# Reading a helical-repeat surface, one replacement at a time

The target is a tetratricopeptide repeat protein from Brachymonas, or possibly one domain of it. Proteins of this family are built from repeated helix pairs and commonly serve as docking surfaces for other proteins.

Target sequence: MTETGLFRTLAGLMLTLLLAACSSTPPSMFQEAAATPAQRLQAHLQLAAAYLEQGQPDIARQEIDTVLQADPAQPQAWHLQGLALQQQGQGELAERSLRHALQLAPQDAGIMHNLAVLLCERQQGAEAGRLFASALALQPPSAQARTRQALAHCAATPSTSNSQEPRND

The binder is a minibinder of 82 residues that meets the target with two helices.

Starting binder sequence: MSRRKRSEEDEELLKILEKMKRDLLEVYRGVRQIYEAPAKEMEEGDDEEEMEKLKEAVDQILIAILKVYNAAKRMEKRILDQ

Here is the predicted structure of the unmutated complex.
């Protein structure tokens, strides 16, 4: 066979293999018709996170509600709900959601970090500091920079809400 | 701190990727609204089998949109980490 004929034969075999792959039963990674319940819940969680990144907490909460209806004990759903409520300025509800998420996943450094950030915004710096320290103890060095920065910012922000007036002047 | 400047081509690509991410989320939101409207009207005895097929199709669209969204995020990360 000439070099030109061999190339045409190999190209024909490649095309034939591609057409056979399209007409045969595809590998499981190309079969989208049977997403498992776990895959569906994970997809809704990823969507919620994506909507929060885009600053759309109301839409994120719709995705979170879908997850919580199917699995009320899903820690990431409560975590993302806390973040959504925080974006909406609902600090008390956000705190309850993040604490519940941490109760469900007590070793999740991401939940610890985000609860600590919220507590700092809510003038609870002492507890925030302890949660930042707990998160740092669980994080690899590559993940610690963001948490250290948040801790330093919190420590530099004075609390004005818990002073008992000493007195008289 | 010295920081490497991104090229004009990299800046344009980042803008396209951000627009694509936003548009993908808007497409999904529109798809979900279409599904929810028929579900509310099903109380009059409409075909529940067709609604289940629609729900399954929406789930597959969701998974496909997330695959593209996550690919866009990976491309952004590679550009930003240069």
């Amino acid at each position: 066979m000439t070099e030109t004929g061999l190339f045409r034969t190999l190209a024909g075999l490649m095309l034939t293999l591609l057409l056979a792959a399209c007409s045969s039963t595809p590998p499981s990674m190309f079969q989208e018709a049977a997403a498992t319940p776990a895959q569906r819940l994970q997809a809704h969680l990823q969507l919620a996170a994506a909507y929060l990144e885009q600053g759309q907490p109301d839409i994120a909460r719709q995705e979170i509600d879908t997850v919580l209806q199917a699995d009320p004990a899903q820690p990431q759903a409560w975590h993302l709900q806390g973040l959504a409520l925080q974006q909406q300025g609902q600090g008390e509800l956000a705190e309850r959601s993040l604490r519940h998420a941490l109760q469900l996943a007590p070793q999740d450094a991401g939940i610890m970090h985000n609860l600590a950030v919220l507590l700092c915004e809510r003038q609870q710096g002492a507890e925030a500091g302890r949660l930042f320290a707990s998160a740092l103890a669980l994080q690899p060095p590559s993940a610690q920079a963001r948490t250290r920065q948040a801790l330093a910012h919190c420590a530099a922000t004075p609390s004005t809400s818990n002073s008992q007036e000493p007195r008289n002047d | 701190m010295s920081r490497r400047k991104r090229s004009e081509e990299d800046e344009e690509l980042l803008k396209i990727l951000e627009k694509m991410k936003r548009d993908l989320l808007e497409v999904y939101r529109g798809v979900r609204q279409i599904y929810e409207a028929p579900a509310k009207e099903m109380e009059e005895g409409d075909d529940e089998e067709e609604m289940e097929k629609l729900k399954e199709a929406v789930d597959q669209i969701l998974i496909a949109i997330l695959k593209v969204y996550n690919a866009a995020k990976r491309m952004e990360k590679r550009i930003l980490d240069q």

The site on the target mixes greasy and charged features. Ala43, Leu47, Ala50, Tyr51 and Ile59 offer nonpolar surface, Arg40 brings a positive charge, and Glu53 and Glu63 bring negative ones. In the starting binder, Leu62 and Leu66 on helix 2 cover Ala43 and Leu47, while Tyr28 on helix 1 lies against Leu47, Tyr51 and Glu63. Around them, binder Asp59 pairs with target Arg40, Arg32 with Glu63, and Lys73 with Glu53.

The structures and the outcomes below are all computed by a structure prediction model; no assay has measured any of them.

Each step makes its replacements in the parent, the best design so far.

## 1. Glutamate 8 to proline, arginine 22 to lysine

Is changing glutamate 8 to proline and arginine 22 to lysine expected to increase the affinity of the binder for the target?

No; no change is expected, and the parent stays. Residue 8, near the start of helix 1, has no steady contact with the target in either form. Arg22, further along the helix, only grazes target Gln54, whereas Lys22 rests against it more fully. Lysine keeps the positive charge, which may be why so little changes.

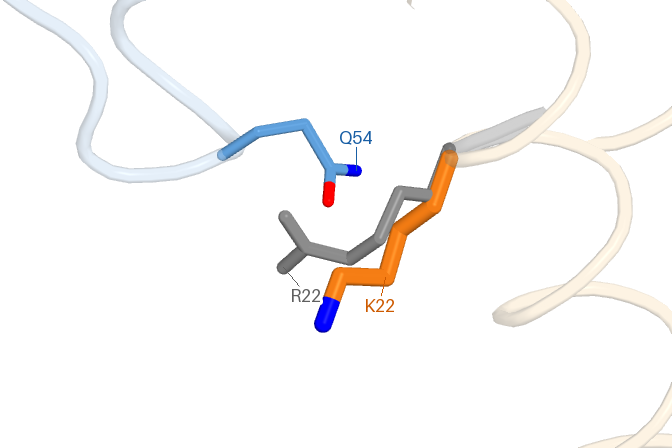
Arginine 22 to lysine, near target Gln54: old side chain gray, new one orange, target residue blue. Only one of the repeated predictions is pictured each time, with dashes for its possible hydrogen bonds; a bond that most other predictions lack is treated as absent in the text.

## 2. Lysine 55 to glutamate, glutamate 56 to lysine

I wonder if you could help me understand the effect of changing lysine 55 to glutamate and glutamate 56 to lysine on how well the binder recognises the target.

Recognition improves in the prediction, and this design becomes the new parent. The two neighbours on helix 2 in effect trade charges. Residue 55 touches nothing on the target before or after, and Glu56 gives up only a faint contact with target Ala34. The binder also shifts, and Tyr28 loses its contacts with target Tyr51 and Glu63. Nothing in these contacts explains the gain, and the two replacements cannot be told apart.

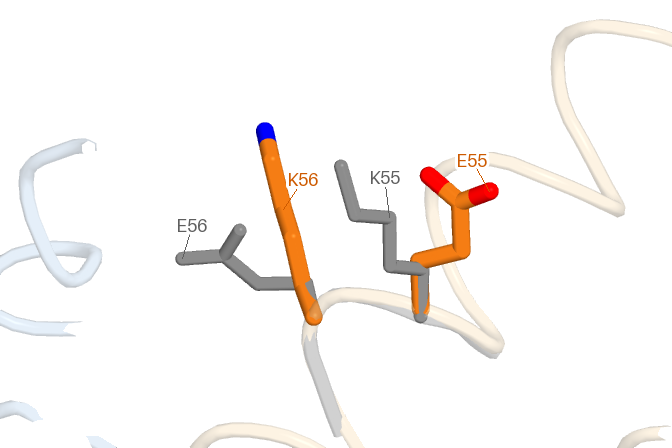
Lysine 55 to glutamate and glutamate 56 to lysine; no target residue is close enough to be drawn.

## 3. Arginine 32 to glutamate, lysine 73 to asparagine

Is binding to the target diminished when arginine 32 becomes glutamate and lysine 73 becomes asparagine?

No, it is predicted to be undiminished; the parent stays. That is surprising, because two salt bridges disappear. Arg32 pairs with target Glu63, but Glu32 sets a like charge near it. Lys73 pairs with target Glu53, which Asn73 only brushes. As the binder shifts, however, Lys21 forms a salt bridge of its own with Glu53, and this may offset part of the loss.

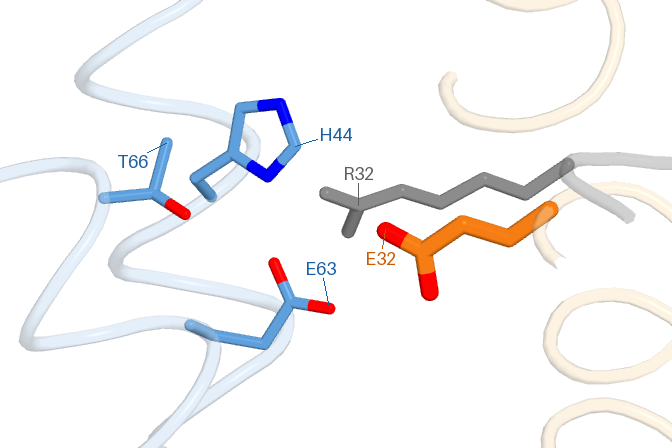
Arginine 32 to glutamate, with target His44, Glu63 and Thr66.

## 4. Lysine 21 to serine, arginine 32 to asparagine

Does the binder bind the target better with serine in place of lysine 21 and asparagine in place of arginine 32?

No, far worse, according to the prediction, so the parent stays. In the parent, Lys21 lightly touches target Gln54 and Arg32 holds its salt bridge with Glu63. For the new pair the model settles on no reliable placement, so the new contacts cannot be read. Since step 3 tolerates glutamate at position 32, losing that salt bridge seems too little to account for the drop; serine 21, or the combination, may matter more.

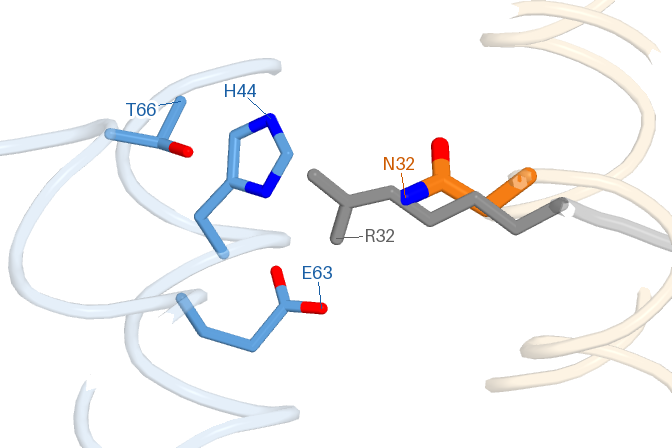
Arginine 32 to asparagine, with target His44, Glu63 and Thr66.

## 5. Glutamate 41 to valine, alanine 64 to methionine

Is changing glutamate 41 to valine and alanine 64 to methionine expected to increase the affinity of the binder for the target?

No; a decrease is expected, and the parent stays. Neither position, one late in helix 1 and the other in helix 2, has a steady contact with the target before or after. The binder does shift, though, and Tyr69 loses its hydrogen bond to target Gln54. That lost bond may contribute to the decline, but the contacts do not show which replacement is responsible.

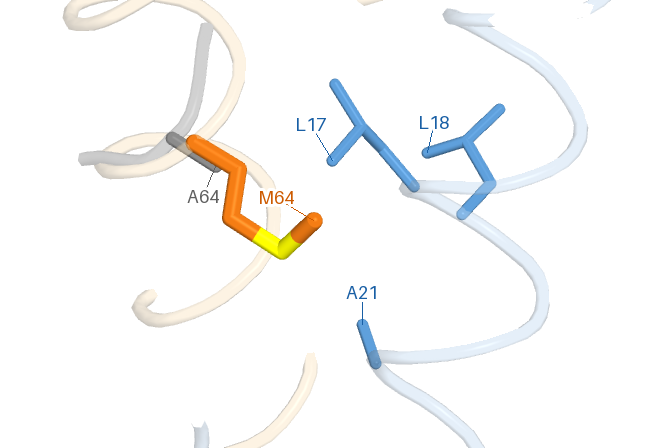
Alanine 64 to methionine, with target Leu17, Leu18 and Ala21.

## 6. Arginine 22 to lysine, aspartate 59 to glutamate

I wonder if you could help me understand the effect of changing arginine 22 to lysine and aspartate 59 to glutamate on how well the binder recognises the target.

Recognition suffers badly in the prediction; the parent stays. Residue 22 grazes target Gln54 in both forms. Glu59, like Asp59, packs against target Arg40 and keeps the salt bridge. Yet the binder shifts: Leu62 comes away from Ala43 and Leu47, even as Tyr28 regains Tyr51 and a hydrogen bond to Glu63, and Leu66 gains Leu47. The longer glutamate may fit less well beside Arg40. Lysine 22 makes no difference in step 1, so residue 59 is the likelier cause, though not a proven one.

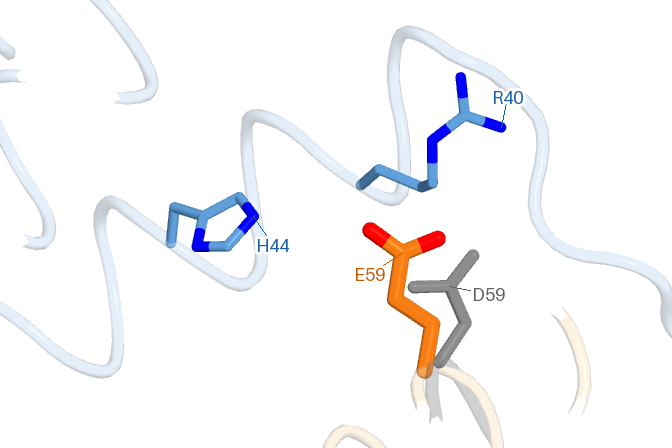
Aspartate 59 to glutamate, with target Arg40 and His44.

## 7. Alanine 37 to methionine, leucine 66 to methionine

Is binding to the target diminished when alanine 37 and leucine 66 both become methionine?

No, it is predicted to hold steady, and the parent stays. Residue 37 has no steady contact in either form. On helix 2, Leu66 packs against target Ala43 and Gln46, while Met66 packs against Gln46 and Leu47. With a shift of the binder, Leu62 gains target His44, and the backbone of Leu25 loses its hydrogen bond to Tyr51. Methionine is nonpolar and close to leucine in size, which probably explains why it serves here.

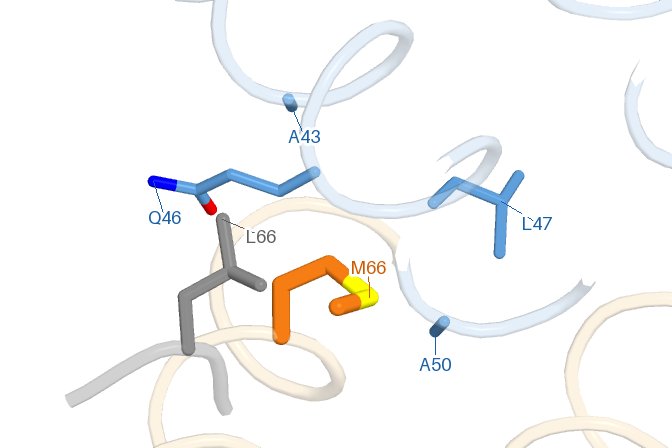
Leucine 66 to methionine, with target Ala43, Gln46, Leu47 and Ala50.

## 8. Glutamate 41 to lysine, leucine 62 to methionine

Does the binder bind the target better with lysine at position 41 and methionine at position 62?

Yes, better, the model predicts, and this design becomes the new parent. Residue 41 makes no steady contact before or after. Leu62 packs against target Ala43 and Leu47; Met62 keeps both and adds His44. The binder shifts, so that Leu66 gains Leu47 while Arg29 loses Tyr51. Methionine's long nonpolar side chain may suit this patch, but lysine 41 arrives with it and could share in the gain.

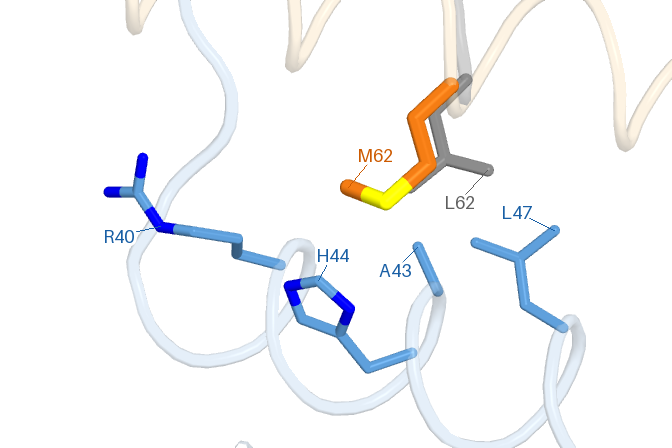
Leucine 62 to methionine, with target Arg40, Ala43, His44 and Leu47.

## 9. Glutamate 18 to arginine, aspartate 59 to asparagine

Is changing glutamate 18 to arginine and aspartate 59 to asparagine expected to increase the affinity of the binder for the target?

No; a decrease is expected, and the parent stays. On helix 1, Glu18 has a hydrogen bond to target Gln54, and Arg18 has no steady contact at all. On helix 2, Asn59 still packs against target Arg40 but no longer forms the salt bridge, since asparagine carries no charge. Either loss could weaken the predicted binding, and this step does not separate them.

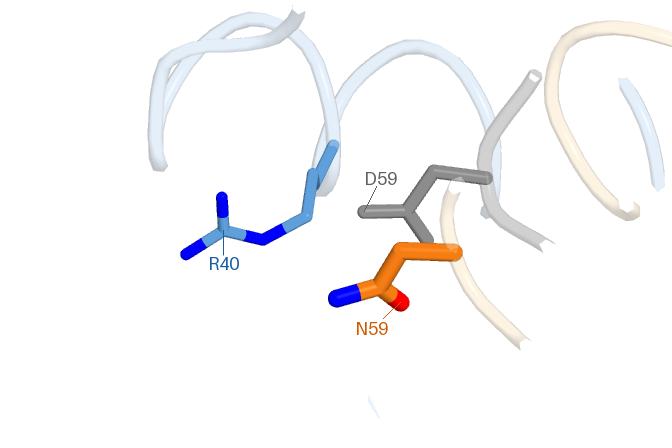
Aspartate 59 to asparagine, with target Arg40.

## 10. Glutamate 36 to lysine, asparagine 70 to lysine

I wonder if you could help me understand the effect of changing glutamate 36 and asparagine 70 to lysine on how well the binder recognises the target.

Recognition looks essentially the same in the prediction, so the parent stays. Residue 36, on helix 1, has no steady contact in either form. On helix 2, Asn70 has a hydrogen bond to target Gln46, and Lys70 has one too, despite a shift of the binder. Both side chains are polar, which probably lets one stand in for the other.

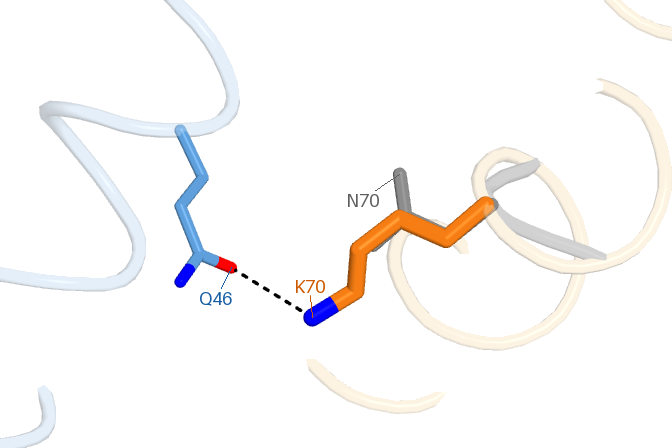
Asparagine 70 to lysine, with target Gln46.

## 11. Leucine 13 to threonine, glutamate 36 to lysine

Is binding to the target diminished when leucine 13 becomes threonine and glutamate 36 becomes lysine?

No, the prediction shows it undiminished; the parent stays. Residue 13, early in helix 1, is without steady target contact before and after. Glu36 has none either, and Lys36 gains just a faint touch on target Gln62. With so little changed at the interface, a flat result is unsurprising.

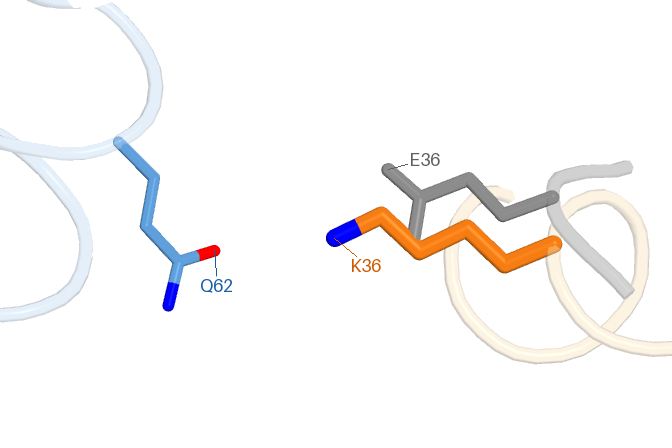
Glutamate 36 to lysine, with target Gln62.

## 12. Arginine 29 to tyrosine, methionine 75 to isoleucine

Does the binder bind the target better with tyrosine at position 29 and isoleucine at position 75?

No, about the same, by the model's estimate, and the parent stays. Arg29 packs against target Ile59 and has a hydrogen bond to Gln62; Tyr29 keeps the packing and drops the bond. Residue 75, late in helix 2, has no steady contact in either form. In the shifted pose, Arg32 gains a hydrogen bond to target Thr66 and Met62 packs against Arg40. These gains may make up for the lost bond.

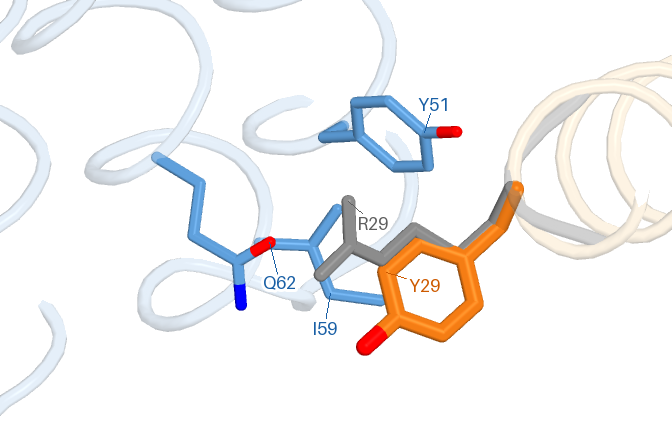
Arginine 29 to tyrosine, with target Tyr51, Ile59 and Gln62.

## 13. Leucine 13 to threonine, glutamate 48 to lysine

Is changing leucine 13 to threonine and glutamate 48 to lysine expected to increase the affinity of the binder for the target?

No; no change is expected, and the parent stays. Residue 13 on helix 1 and residue 48 on helix 2 both lack steady contact with the target, whichever side chain they carry. Even reversing the charge at 48 appears to matter little, probably because no target residue is there to feel it closely.

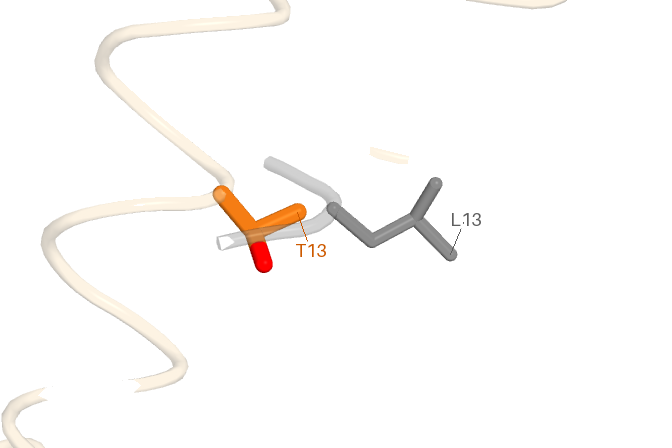
Leucine 13 to threonine; no target residue is close enough to be drawn.

## 14. Leucine 13 to threonine, methionine 62 to asparagine

I wonder if you could help me understand the effect of changing leucine 13 to threonine and methionine 62 to asparagine on how well the binder recognises the target.

Recognition suffers badly in the prediction; the parent stays. Met62 packs against target Ala43, His44 and Leu47, and Asn62 holds none of them. The shifted binder gains contacts elsewhere, with Tyr28 packing against and hydrogen bonding to Glu63, and Arg32 hydrogen bonding to Thr66, but they do not rescue it. Threonine 13 is neutral in steps 11 and 13, which points to position 62, where a short polar side chain is probably a poor match for a largely nonpolar patch.

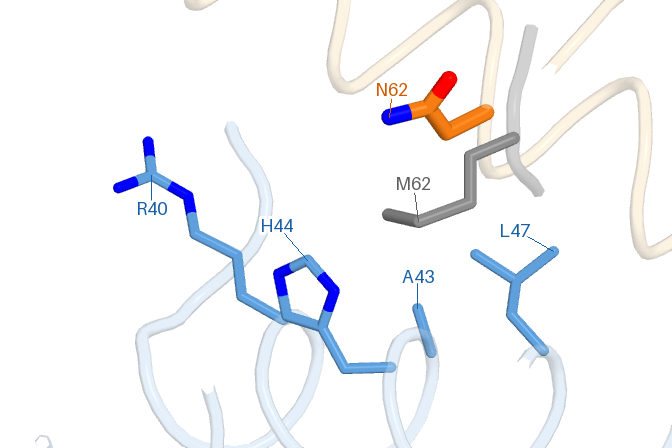
Methionine 62 to asparagine, with target Arg40, Ala43, His44 and Leu47.

## 15. Tyrosine 28 to alanine, arginine 32 to valine

Is binding to the target diminished when tyrosine 28 becomes alanine and arginine 32 becomes valine?

Yes, greatly diminished, the model predicts, so the parent stays. Tyr28 packs against target Leu47 and Tyr51, while Ala28 just grazes Tyr51. Arg32 has a salt bridge with Glu63, and Val32 has no steady contact. The binder shifts, Met62 loses Ala43, and the backbone of Arg29 gains a hydrogen bond to Tyr51. Alanine is probably too small to replace the tyrosine ring, but the share owed to valine 32 remains unknown.

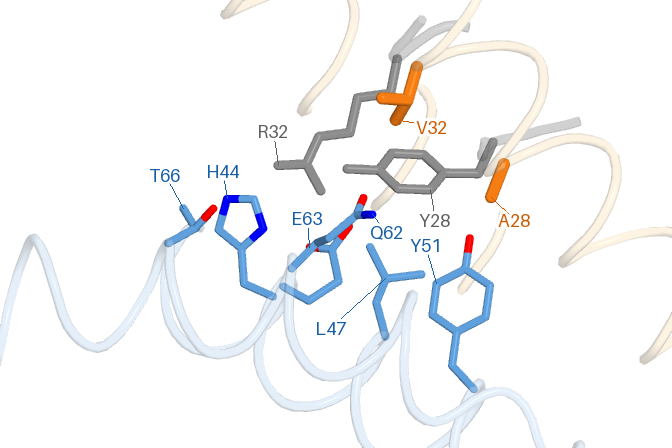
Tyrosine 28 to alanine and arginine 32 to valine, with target His44, Leu47, Tyr51, Gln62, Glu63 and Thr66.

## 16. Glutamate 26 to methionine, leucine 66 to isoleucine

Does the binder bind the target better with methionine at position 26 and isoleucine at position 66?

No, about the same, in the prediction, and the parent stays. Glu26 on helix 1 gives up only faint contacts with target Phe7 and Gln56. Ile66 packs against Ala43, Gln46 and Leu47, exactly as Leu66 does, and Arg29 gains Tyr51. Isoleucine matches leucine in size and greasiness, a likely reason for the even result.

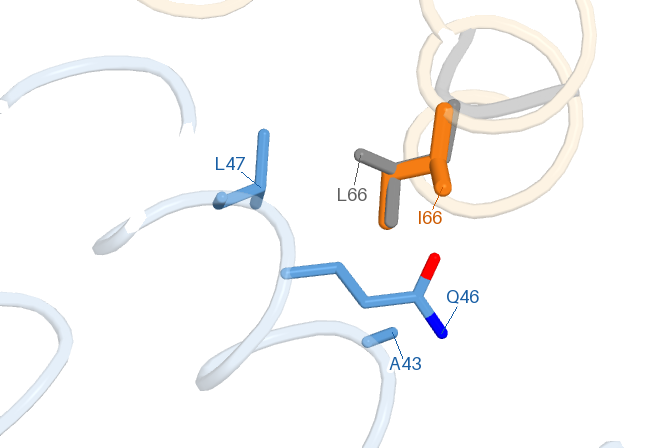
Leucine 66 to isoleucine, with target Ala43, Gln46 and Leu47.

## 17. Arginine 32 to lysine, leucine 54 to tyrosine

Is changing arginine 32 to lysine and leucine 54 to tyrosine expected to increase the affinity of the binder for the target?

No; no change is expected, and the parent stays. Lys32 keeps the salt bridge with target Glu63, as its positive charge would suggest. On helix 2, Leu54 has no steady contact, and Tyr54 barely reaches target Cys22. The binder shifts, and the side chain of Gln60 packs against Phe30 and hydrogen bonds to its backbone, with no predicted benefit overall.

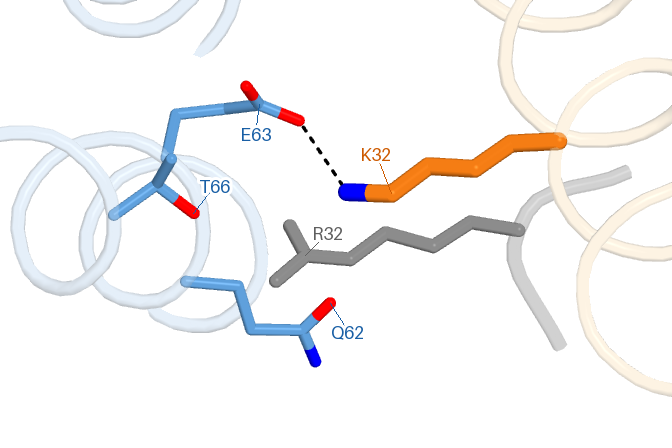
Arginine 32 to lysine, with target Gln62, Glu63 and Thr66.

## The best design

The best design is the parent set in step 8. It differs from the start by glutamate 41 to lysine, lysine 55 to glutamate, glutamate 56 to lysine and leucine 62 to methionine, and it is predicted to bind far better than the start. Of the four, only residue 62 has a steady contact with the target, so much of the predicted gain remains unexplained.

Final binder sequence: MSRRKRSEEDEELLKILEKMKRDLLEVYRGVRQIYEAPAKKMEEGDDEEEMEKLEKAVDQIMIAILKVYNAAKRMEKRILDQ

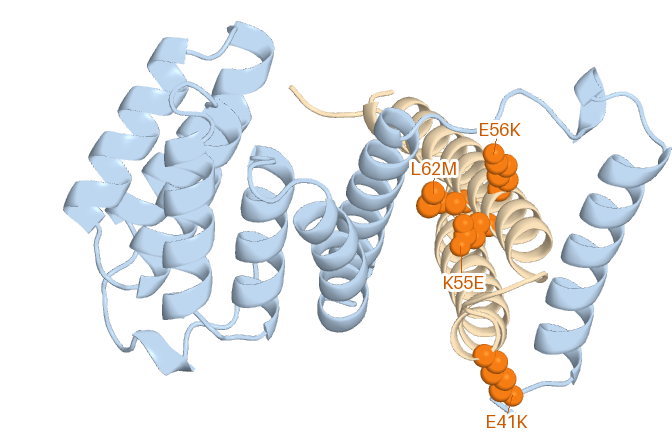
The whole final complex, target pale blue and binder pale orange, with the side chains that differ from the start as orange spheres.

## What this target wants from a binder

The predictions favor a nonpolar centre on helix 2. Position 62 wants a leucine or, perhaps better, a methionine against Ala43, His44 and Leu47, and asparagine there is best avoided. Position 66 accepts leucine, methionine or isoleucine. On helix 1, a large aromatic residue at 28 covers Leu47 and Tyr51; alanine looks risky, though it was tried only alongside valine 32.

Around that centre, charge and polarity matter. Aspartate at 59 suits Arg40: glutamate and asparagine both came with declines, each with a second replacement. Glutamate 18, bonded to Gln54, is worth keeping, with similar doubt. Position 32 faces Glu63 and takes arginine or lysine; glutamate was tolerated once, while asparagine and valine appeared only in pairs that fared far worse. Lysine 21 is safer kept than changed to serine. Position 70 needs a polar side chain that can reach Gln46, and asparagine or lysine will do. Position 29 accepts arginine or tyrosine against Ile59.

Leu25 and Tyr69 also touch the target, but they were never replaced, so their importance is untested. Positions 13, 36 and 48 look free to vary. Positions 41, 55 and 56 show that residues without steady contact can still accompany a predicted gain, for reasons the contacts do not reveal.